Target, a phage tail assembly protein from Neisseriaceae: MAQNEAQKLQENLGVNKVIELFCPVVLADGTRLESVTMRRAKVGDLRAVSHFEGEAAQEIAMLARLCRLVPEDLEDLDLCDYRQLQEFFRTCTEPPVAAGR
Starting binder, a nanobody (VHH): QVQLQESGGGLVQAGGSLRLSCAASEHSDSTSTVGWFRQAPGKEREFVAAIGVSLGTTYYADSVKGRFTISRDNAKRTQYLQMSSLKPEDTAVYYCAASELPLDEFGVEDFDYWGQGTQVTVSS

Here is the predicted structure of the unmutated complex.
């Protein structure tokens, strides 16, 4: 019960976002993925992906981390769903109060 | 679709500086990479610089490294090219470009949207 109320508050403050996929995918382990929950990026996340070469590889790795997936899982996403993840990540460079407005 | 408009071109003496700007004219923005190309008379359009929208990774042609700096204000959907230590060889029409994909290589065919271009002339 407290967890549901905390999740709703976090979502309202822009801390986490549940993203419904337009094109669900089946992961390597056979799990059907119909939505993802993304957390906001932190400085440690930037450091963790810095060893990938180039914007595309670093971005895919970053988005995967924020969804608690591996980069290979995102490579099967439809671009329209990938774009939803990009949009949320791009709000992470703004303060949560500004992003919630 | 995205419409791009360059500004800041003009005539400048060798060794001088100039700042180009490029603004997108619509709110819907699926852009992942933005950049600048240039075309001198009688030559093919060539890559100058690019920046990734999500992470801000910058890329430069060898001929401009150390002299030009690309930047972007994502909130304004505006990219800038700060040009310093200009040479007569930098004389060209400069084009703003945008791609929907995050790019690590920069051919003309990789960019989806283009500005009309702004003339930069560097005199001796």
């Amino acid at each position: 019960m407290a967890q549901n109320e905390a999740q709703k508050l976090q979502e309202n403050l822009g801390v986490n976002k549940v993203i419904e996929l337009f094109c669900p995918v089946v992961l390597a382990d056979g799990t059907r993925l119909e939505s993802v929950t993304m957390r906001r990026a932190k400085v440690g996340d930037l450091r963790a992906v810095s060893h990938f070469e180039g914007e595309a590889a670093q971005e895919i790795a970053m988005l995967a981390r924020l969804c608690r997936l591996v980069p290979e899982d995102l490579e099967d996403l439809d671009l329209c769903d990938y774009r939803q993840l990009q949009e949320f990540f791009r709000t992470c460079t703004e303060p949560p109060v500004a992003a919630g407005r | 679709q995205v419409q791009l408009q360059e500004s800041g071109g003009g005539l400048v003496q060798a060794g001088g500086s100039l700042r180009l700007s490029c603004a997108a004219s619509e709110h819907s923005d699926s852009t992942s990479t933005v950049g600048w190309f240039r075309q001198a008379p009688g030559k093919e359009r060539e890559f100058v610089a690019a920046i990734g929208v999500s992470l801000g990774t910058t890329y430069y042609a060898d001929s401009v490294k150390g002299r030009f700096t690309i930047s972007r204000d994502n909130a304004k959907r505006t990219q800038y090219l700060q040009m310093s230590s200009l040479k007569p060889e930098d004389t060209a029409v400069y084009y703003c470009a945008a791609s929907e994909l995050p790019l690590d290589e920069f051919g003309v065919e990789d960019f989806d949207y283009w500005g009309q271009g702004t003339q930069v002339t560097v005199s001796s």

Residues are numbered sequentially along each chain. Every structure and every outcome described here is computed, not measured, and whether any of these designs really binds is unknown.

The nanobody sits against a mostly helical patch of the target. Target Glu55 and Glu59 supply negative charge, target Arg83 and Arg90 positive charge, and target Phe89 a greasy aromatic surface; target Gly54 lies in a loop beside them. In the starting pose, CDR1 reaches target Arg83, Gln86 and Arg90. CDR2 lies along target Glu55, Gln58, Glu59 and Phe89, and CDR3 touches target Gly54, Glu55 and Ala56. Each trial makes one or more swaps in the best design so far, the parent, and is judged against it.

## Trial 1: p.Thr31Gly, p.Ser32Thr and p.Leu55Arg

With p.Thr31Gly and p.Ser32Thr in CDR1 and p.Leu55Arg in CDR2, predicted binding is reduced, and the parent stays. In the parent, the backbone of binder Thr31 hydrogen-bonds to target Arg90, and the side chain of Ser32 bonds to target Gln86 and Arg90. Binder Leu55 rests on target Glu55, Gln58, Glu59 and Phe89. The variant is not placed reliably, so its new contacts cannot be read. Arginine's charge probably suits target Phe89 less well than leucine does, but three swaps came together and none can be singled out.

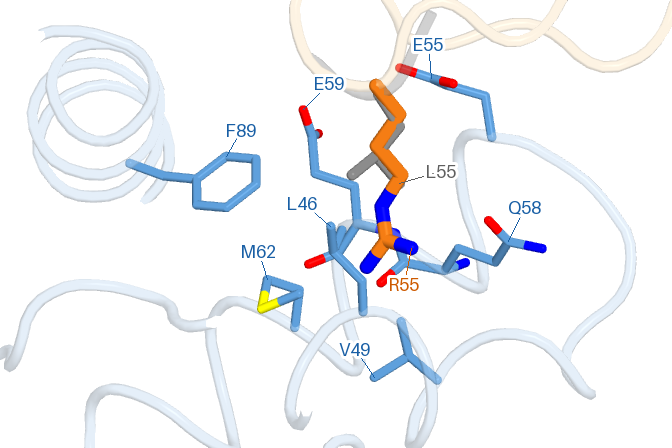
Close-up of p.Leu55Arg laid onto the earlier pose, with the old side chain gray, the new one orange and target residues, including Glu55, Glu59 and Phe89, blue. These views use one predicted model apiece and draw its polar contacts as dashes; a bond that most other predictions lack is treated as absent in the text.

## Trial 2: p.Asp104Trp

The swap p.Asp104Trp, in CDR3, leaves predicted binding reduced, so the parent is kept. Binder Asp104 lies against target Gly54, and its side chain hydrogen-bonds to the backbone of target Glu55. Tryptophan is far larger and has no carboxylate to keep that bond, which plausibly contributes to the loss. The model gives no dependable position for the variant, so what tryptophan does instead is unclear.

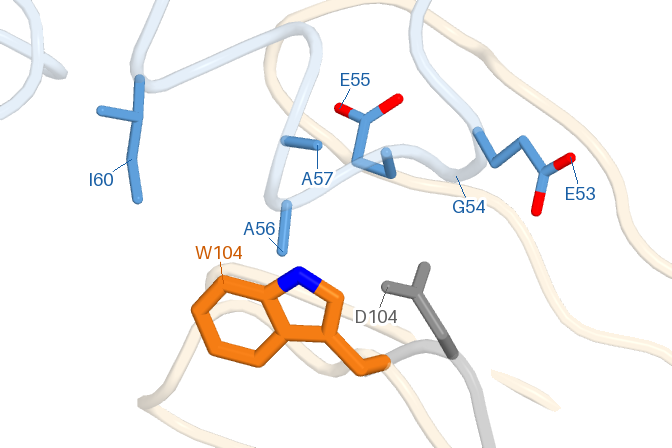
Close-up of p.Asp104Trp near target Gly54, Glu55, Ala56 and Ile60.

## Trial 3: p.Thr31Pro

Predicted binding is improved by p.Thr31Pro, in CDR1, and this design becomes the parent. The backbone hydrogen bond from binder position 31 to target Arg90 survives. Nearby, binder Asp29 now lies against target Arg83, and Ser30 trades its packing there for a backbone hydrogen bond to the same residue. Binder Ser32 loses its bond to target Arg90. Proline's restricted backbone may steady the loop, but that is an inference; the mixed contact changes do not explain the gain.

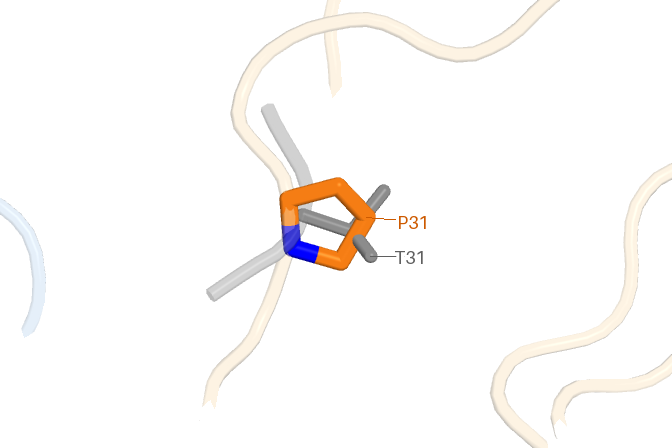
Close-up of p.Thr31Pro, with no target residue near enough to be drawn.

## Trial 4: p.Leu55Phe

In CDR2, p.Leu55Phe gives improved predicted binding and is carried forward. Binder Leu55 already rests on target Glu55, Gln58, Glu59 and Phe89. Phenylalanine keeps all four contacts and adds target Val49 and Met62, while the backbone hydrogen bond to target Glu55 remains. Binder Val53 gains a backbone bond to target Glu55, and Asp29 loses its contact with target Arg83. The likely reason for the gain is size: the larger nonpolar ring covers more of the target's greasy surface.

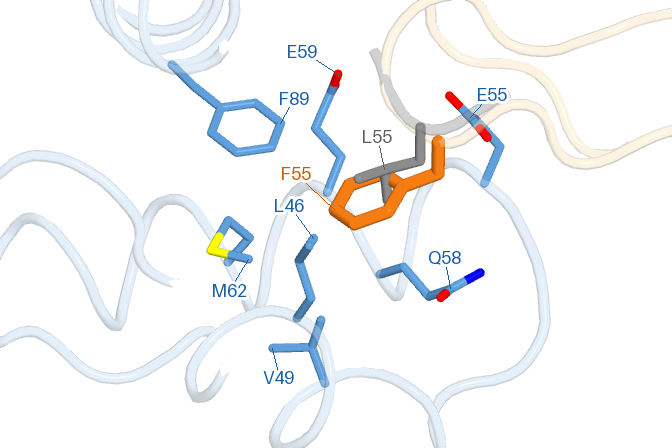
Close-up of p.Leu55Phe beside target Val49, Met62 and Phe89.

## Trial 5: p.Asp104Trp

Tried again on the new parent, p.Asp104Trp leaves predicted binding essentially unchanged, and the parent stays. This time the variant can be placed. The contact with target Gly54 and the side-chain bond to the backbone of target Glu55 disappear, and tryptophan packs instead on target Ala56 and Ile60. Binder Gly56 gains a backbone hydrogen bond to target Glu55 as binder Val53 loses one. The new nonpolar contact may roughly pay for the lost polar one.

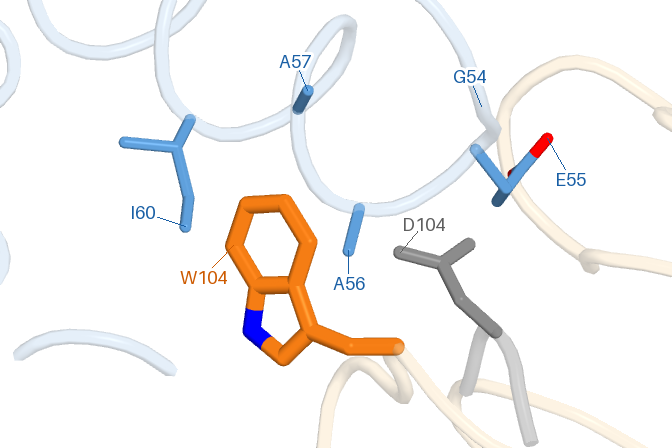
Close-up of p.Asp104Trp on the later parent, near target Gly54, Glu55, Ala56 and Ile60.

## Trial 6: p.Tyr59Lys

The swap p.Tyr59Lys, at the edge of CDR2, results in improved predicted binding and a new parent. Binder Tyr59 hydrogen-bonds through its side chain to the backbone of target Glu55; Lys59 makes no steady contact with the target at all. The gains lie elsewhere. Binder Thr57 now touches target Gly54, and Asp104 packs on target Ala56 and bonds to its backbone, although binder Glu100 loses a backbone bond to target Arg83. One inference is that removing the bulky ring lets these neighbors settle closer.

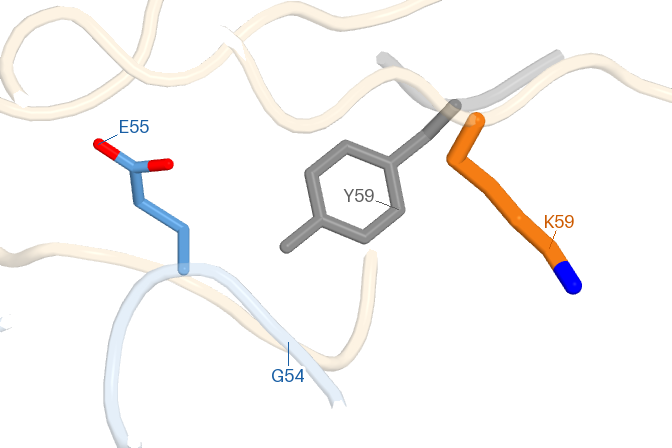
Close-up of p.Tyr59Lys near target Gly54 and Glu55.

## Trial 7: p.Ser54Phe

With p.Ser54Phe, in CDR2, predicted binding is greatly reduced, and the parent is retained. Binder Ser54 is busy: its backbone hydrogen-bonds to target Glu55, its side chain bonds to target Glu59 and Arg90, and it packs on target Glu59 and Phe89. Phenylalanine is much larger, and crowding in this occupied spot is a reasonable suspicion. The variant's pose is too uncertain to show which contacts survive.

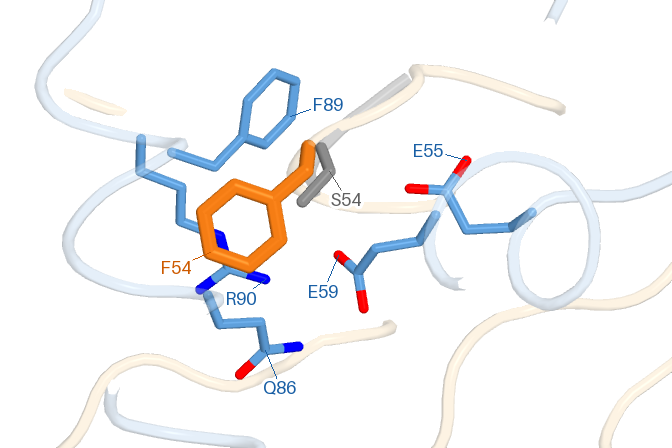
Close-up of p.Ser54Phe laid onto the earlier pose, near target Glu55, Glu59, Phe89 and Arg90.

## Trial 8: p.Phe55Tyr

Adding a single hydroxyl through p.Phe55Tyr greatly reduces predicted binding; the parent stays. Binder Phe55 lies against target Val49, Glu55, Gln58, Glu59, Met62 and Phe89. Tyrosine has nearly the same shape but carries a polar group, which probably sits poorly among the nonpolar side chains of target Val49, Met62 and Phe89. No trustworthy arrangement emerges for the variant, so this remains an inference.

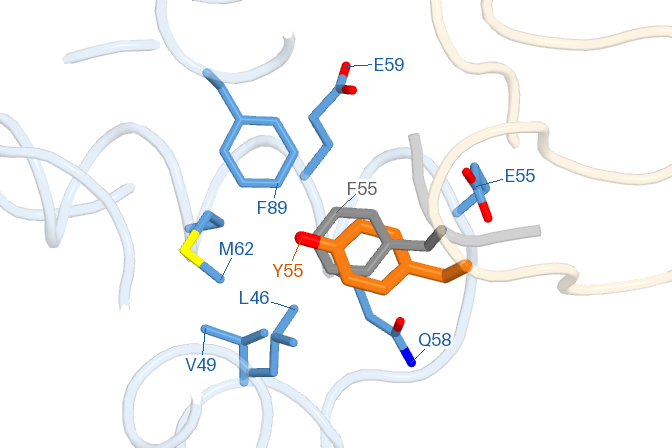
Close-up of p.Phe55Tyr among target Val49, Glu59, Met62 and Phe89.

## Trial 9: p.Glu100Leu

Predicted binding is about level with the parent after p.Glu100Leu, in CDR3, and the swap is not kept. Binder Glu100 only grazes target Leu79. Leu100 looks busier, packing on target Arg83 and forming a backbone hydrogen bond to it. Binder Ser32 also regains a side-chain bond to target Arg90, and Pro102 reaches target Tyr82. These additions bring no predicted gain, perhaps because leucine gives up a negative charge near target Arg83.

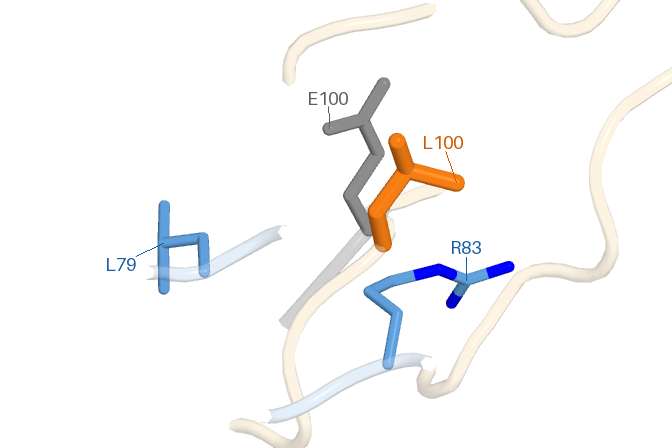
Close-up of p.Glu100Leu near target Leu79 and Arg83.

## Trial 10: p.Ser54Val, p.Leu101Phe and p.Leu103Ile

Together, p.Ser54Val in CDR2 and p.Leu101Phe and p.Leu103Ile in CDR3 yield improved predicted binding, and all three are carried forward. Binder Val54 keeps the backbone bond to target Glu55 and the contact with target Phe89, but gives up serine's side-chain bonds to target Glu59 and Arg90. Binder position 101 changes most: leucine grazes target Leu79, while phenylalanine packs on target Leu79, Tyr82 and Arg83. Ile103 makes the same slight contact with target Glu55 and Ala56 as leucine did.

Elsewhere, binder Ser30 moves its backbone bond from target Arg83 to Arg90, Ser32 bonds to target Arg90, and the side chain of Thr57 exchanges target Gln58 for the backbone of target Glu55. Binder Val53 no longer packs on target Arg90. The broader aromatic contact at position 101 is a likely contributor, but this trial cannot divide the credit.

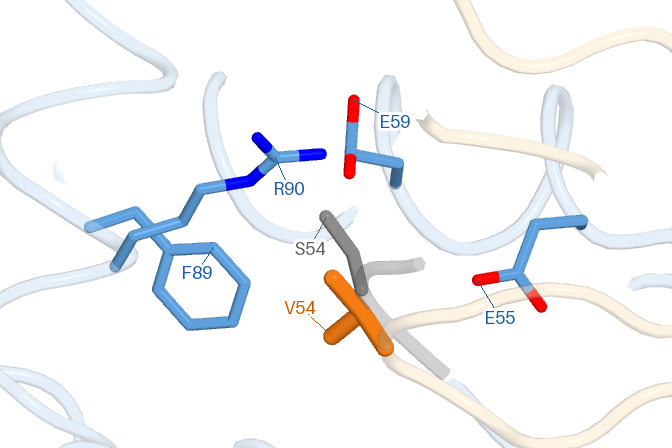
Close-up of p.Ser54Val near target Glu55, Glu59, Phe89 and Arg90.

## Trial 11: p.Val54Phe

At CDR2 position 54, p.Val54Phe reduces predicted binding, leaving the parent in place. Phenylalanine keeps the backbone bond to target Glu55 and touches more than valine did: target Glu59 and Arg90 as well as Phe89. The cost appears nearby. Binder Ser32 loses its bonds to target Gln86 and Arg90, gaining one to target Glu59, and Thr57 loses its side-chain bond to the backbone of target Glu55. The larger ring probably disturbs its neighbors more than its own contacts repay.

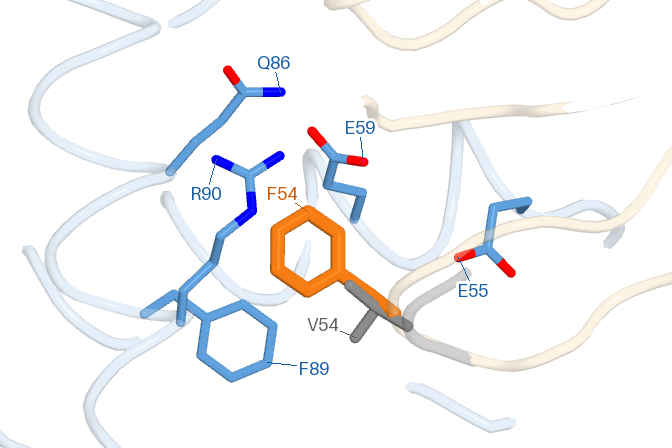
Close-up of p.Val54Phe near target Glu59, Gln86, Phe89 and Arg90.

## Trial 12: p.Asp104Trp

On the current parent, p.Asp104Trp gives reduced predicted binding and is dropped. Binder Asp104 now does more than before: it packs on target Gly54 and Ala56, and its side chain hydrogen-bonds to the backbone of target Glu55, Ala56 and Ala57. Tryptophan replaces all this with packing on target Ala56 and Ile60. Binder Ser32 also loses its bonds to target Gln86 and Arg90, and Phe55 its contact with target Leu46. With more polar contacts to lose, the nonpolar exchange probably no longer pays.

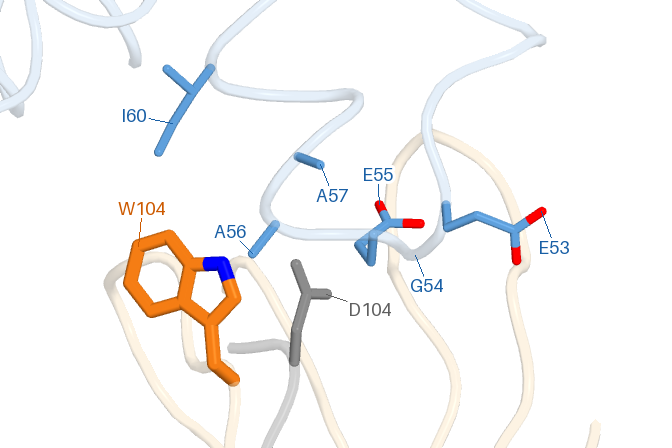
Close-up of p.Asp104Trp on the current parent, near target Gly54, Glu55, Ala56, Ala57 and Ile60.

## Trial 13: p.Glu100Pro

Swapping in proline by p.Glu100Pro leaves predicted binding reduced, so the parent holds. In this parent, binder Glu100 packs on target Arg83 and forms a salt bridge with it. Proline has no charge to maintain that pairing and offers only a backbone hydrogen bond to target Gln86. Binder Phe55 also loses its contact with target Leu46. Losing the opposite-charge pair is the simplest explanation.

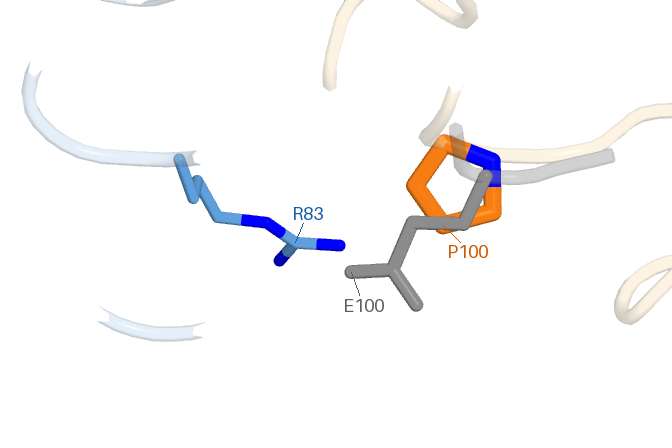
Close-up of p.Glu100Pro near target Arg83.

## Trial 14: p.Val54Phe, p.Phe101Leu and p.Asp104Trp

The combination of p.Val54Phe, p.Phe101Leu and p.Asp104Trp has reduced predicted binding, and the parent remains. Phe54 and Trp104 make the same contacts as when tried singly, while Leu101 keeps only target Leu79, losing target Tyr82 and Arg83. The backbone bonds from binder Ser30 and Pro31 to target Arg90 also vanish, though binder Asp29 gains a salt bridge with target Arg83. The first and third swaps each lowered the prediction alone on this parent; the share due to p.Phe101Leu cannot be separated here.

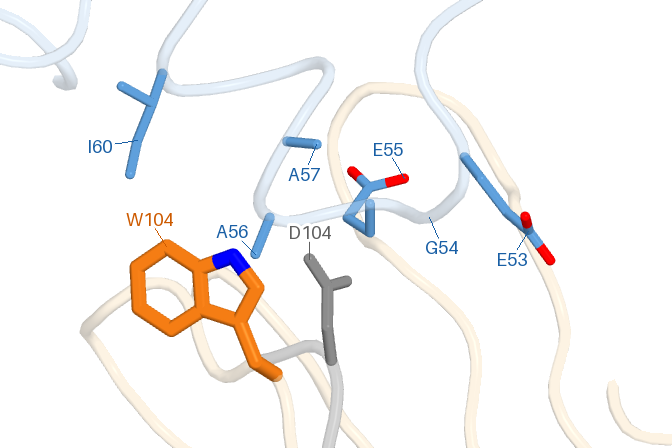
Close-up of p.Asp104Trp from the triple swap, near target Gly54, Ala56 and Ile60.

## Trial 15: p.Lys59Tyr

Restoring the original residue with p.Lys59Tyr greatly reduces predicted binding, and lysine stays. Tyr59 regains its side-chain bond to the backbone of target Glu55 and packs on that residue, whereas Lys59 touches nothing steadily. Yet binder Thr57 loses its side-chain bond to the backbone of target Glu55, and Asp104 loses its bond to the backbone of target Ala57. The bulky ring may displace these neighbors, though the contacts alone do not account for so large a drop.

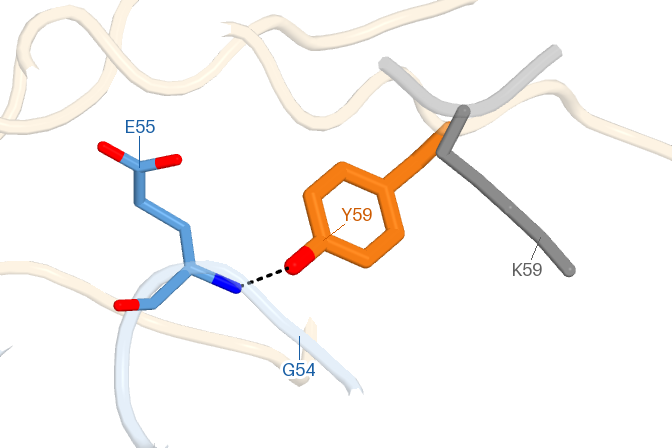
Close-up of p.Lys59Tyr near target Gly54 and Glu55.

## Trial 16: p.Phe101Leu

Taken alone, p.Phe101Leu greatly reduces predicted binding, and the parent is kept. Both side chains touch target Leu79, Tyr82 and Arg83, so the list of contacts does not explain the result. Leucine is smaller and lacks an aromatic ring, so it probably fills this site less completely.

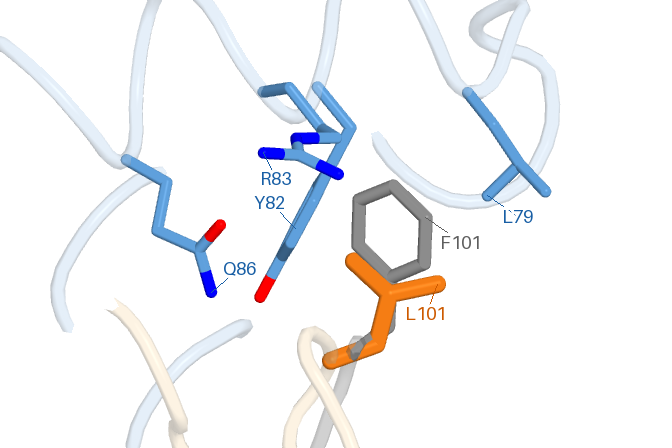
Close-up of p.Phe101Leu near target Leu79, Tyr82 and Arg83.

## The best design

The overall best is the design from trial 10, whose predicted binding is greatly improved over the start, with a moderately confident modeled interface. It carries p.Thr31Pro, p.Ser54Val, p.Leu55Phe, p.Tyr59Lys, p.Leu101Phe and p.Leu103Ile.

Final binder: QVQLQESGGGLVQAGGSLRLSCAASEHSDSPSTVGWFRQAPGKEREFVAAIGVVFGTTKYADSVKGRFTISRDNAKRTQYLQMSSLKPEDTAVYYCAASEFPIDEFGVEDFDYWGQGTQVTVSS

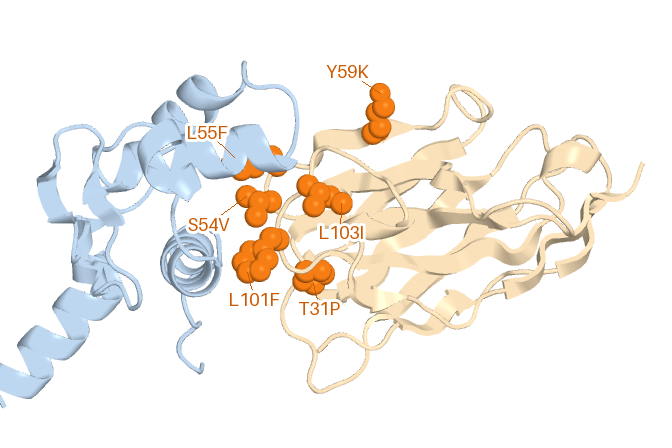
The whole final complex, with the target pale blue, the binder pale orange and the side chains that differ from the start shown as orange spheres.

## What this target wants from a binder

The predictions favor a large, purely nonpolar aromatic at binder position 55, where phenylalanine covers target Val49, Met62 and Phe89; leucine is weaker, and tyrosine's hydroxyl is costly. They also favor phenylalanine at position 101, against target Leu79, Tyr82 and Arg83.

Position 54 calls for a small side chain beside target Phe89. Phenylalanine fares badly there on two parents, while valine's advantage over serine is unproven because it arrived with other swaps. At position 104, aspartate is the safer choice for bonding to the backbone of target Glu55, Ala56 and Ala57; tryptophan never improves the prediction. At position 100, glutamate can pair with target Arg83. Leucine only matches it on an earlier parent, and proline is worse.

Position 59 favors lysine over tyrosine despite its lack of steady contact, a reminder that a swap can matter through its neighbors. Proline at position 31 is favored over threonine for reasons the contacts leave open, and the effect of isoleucine at position 103 was never isolated. Above all, avoid bulk at position 54, a polar group on the ring at position 55, and giving up the acidic side chains at positions 100 and 104 merely to gain nonpolar contact.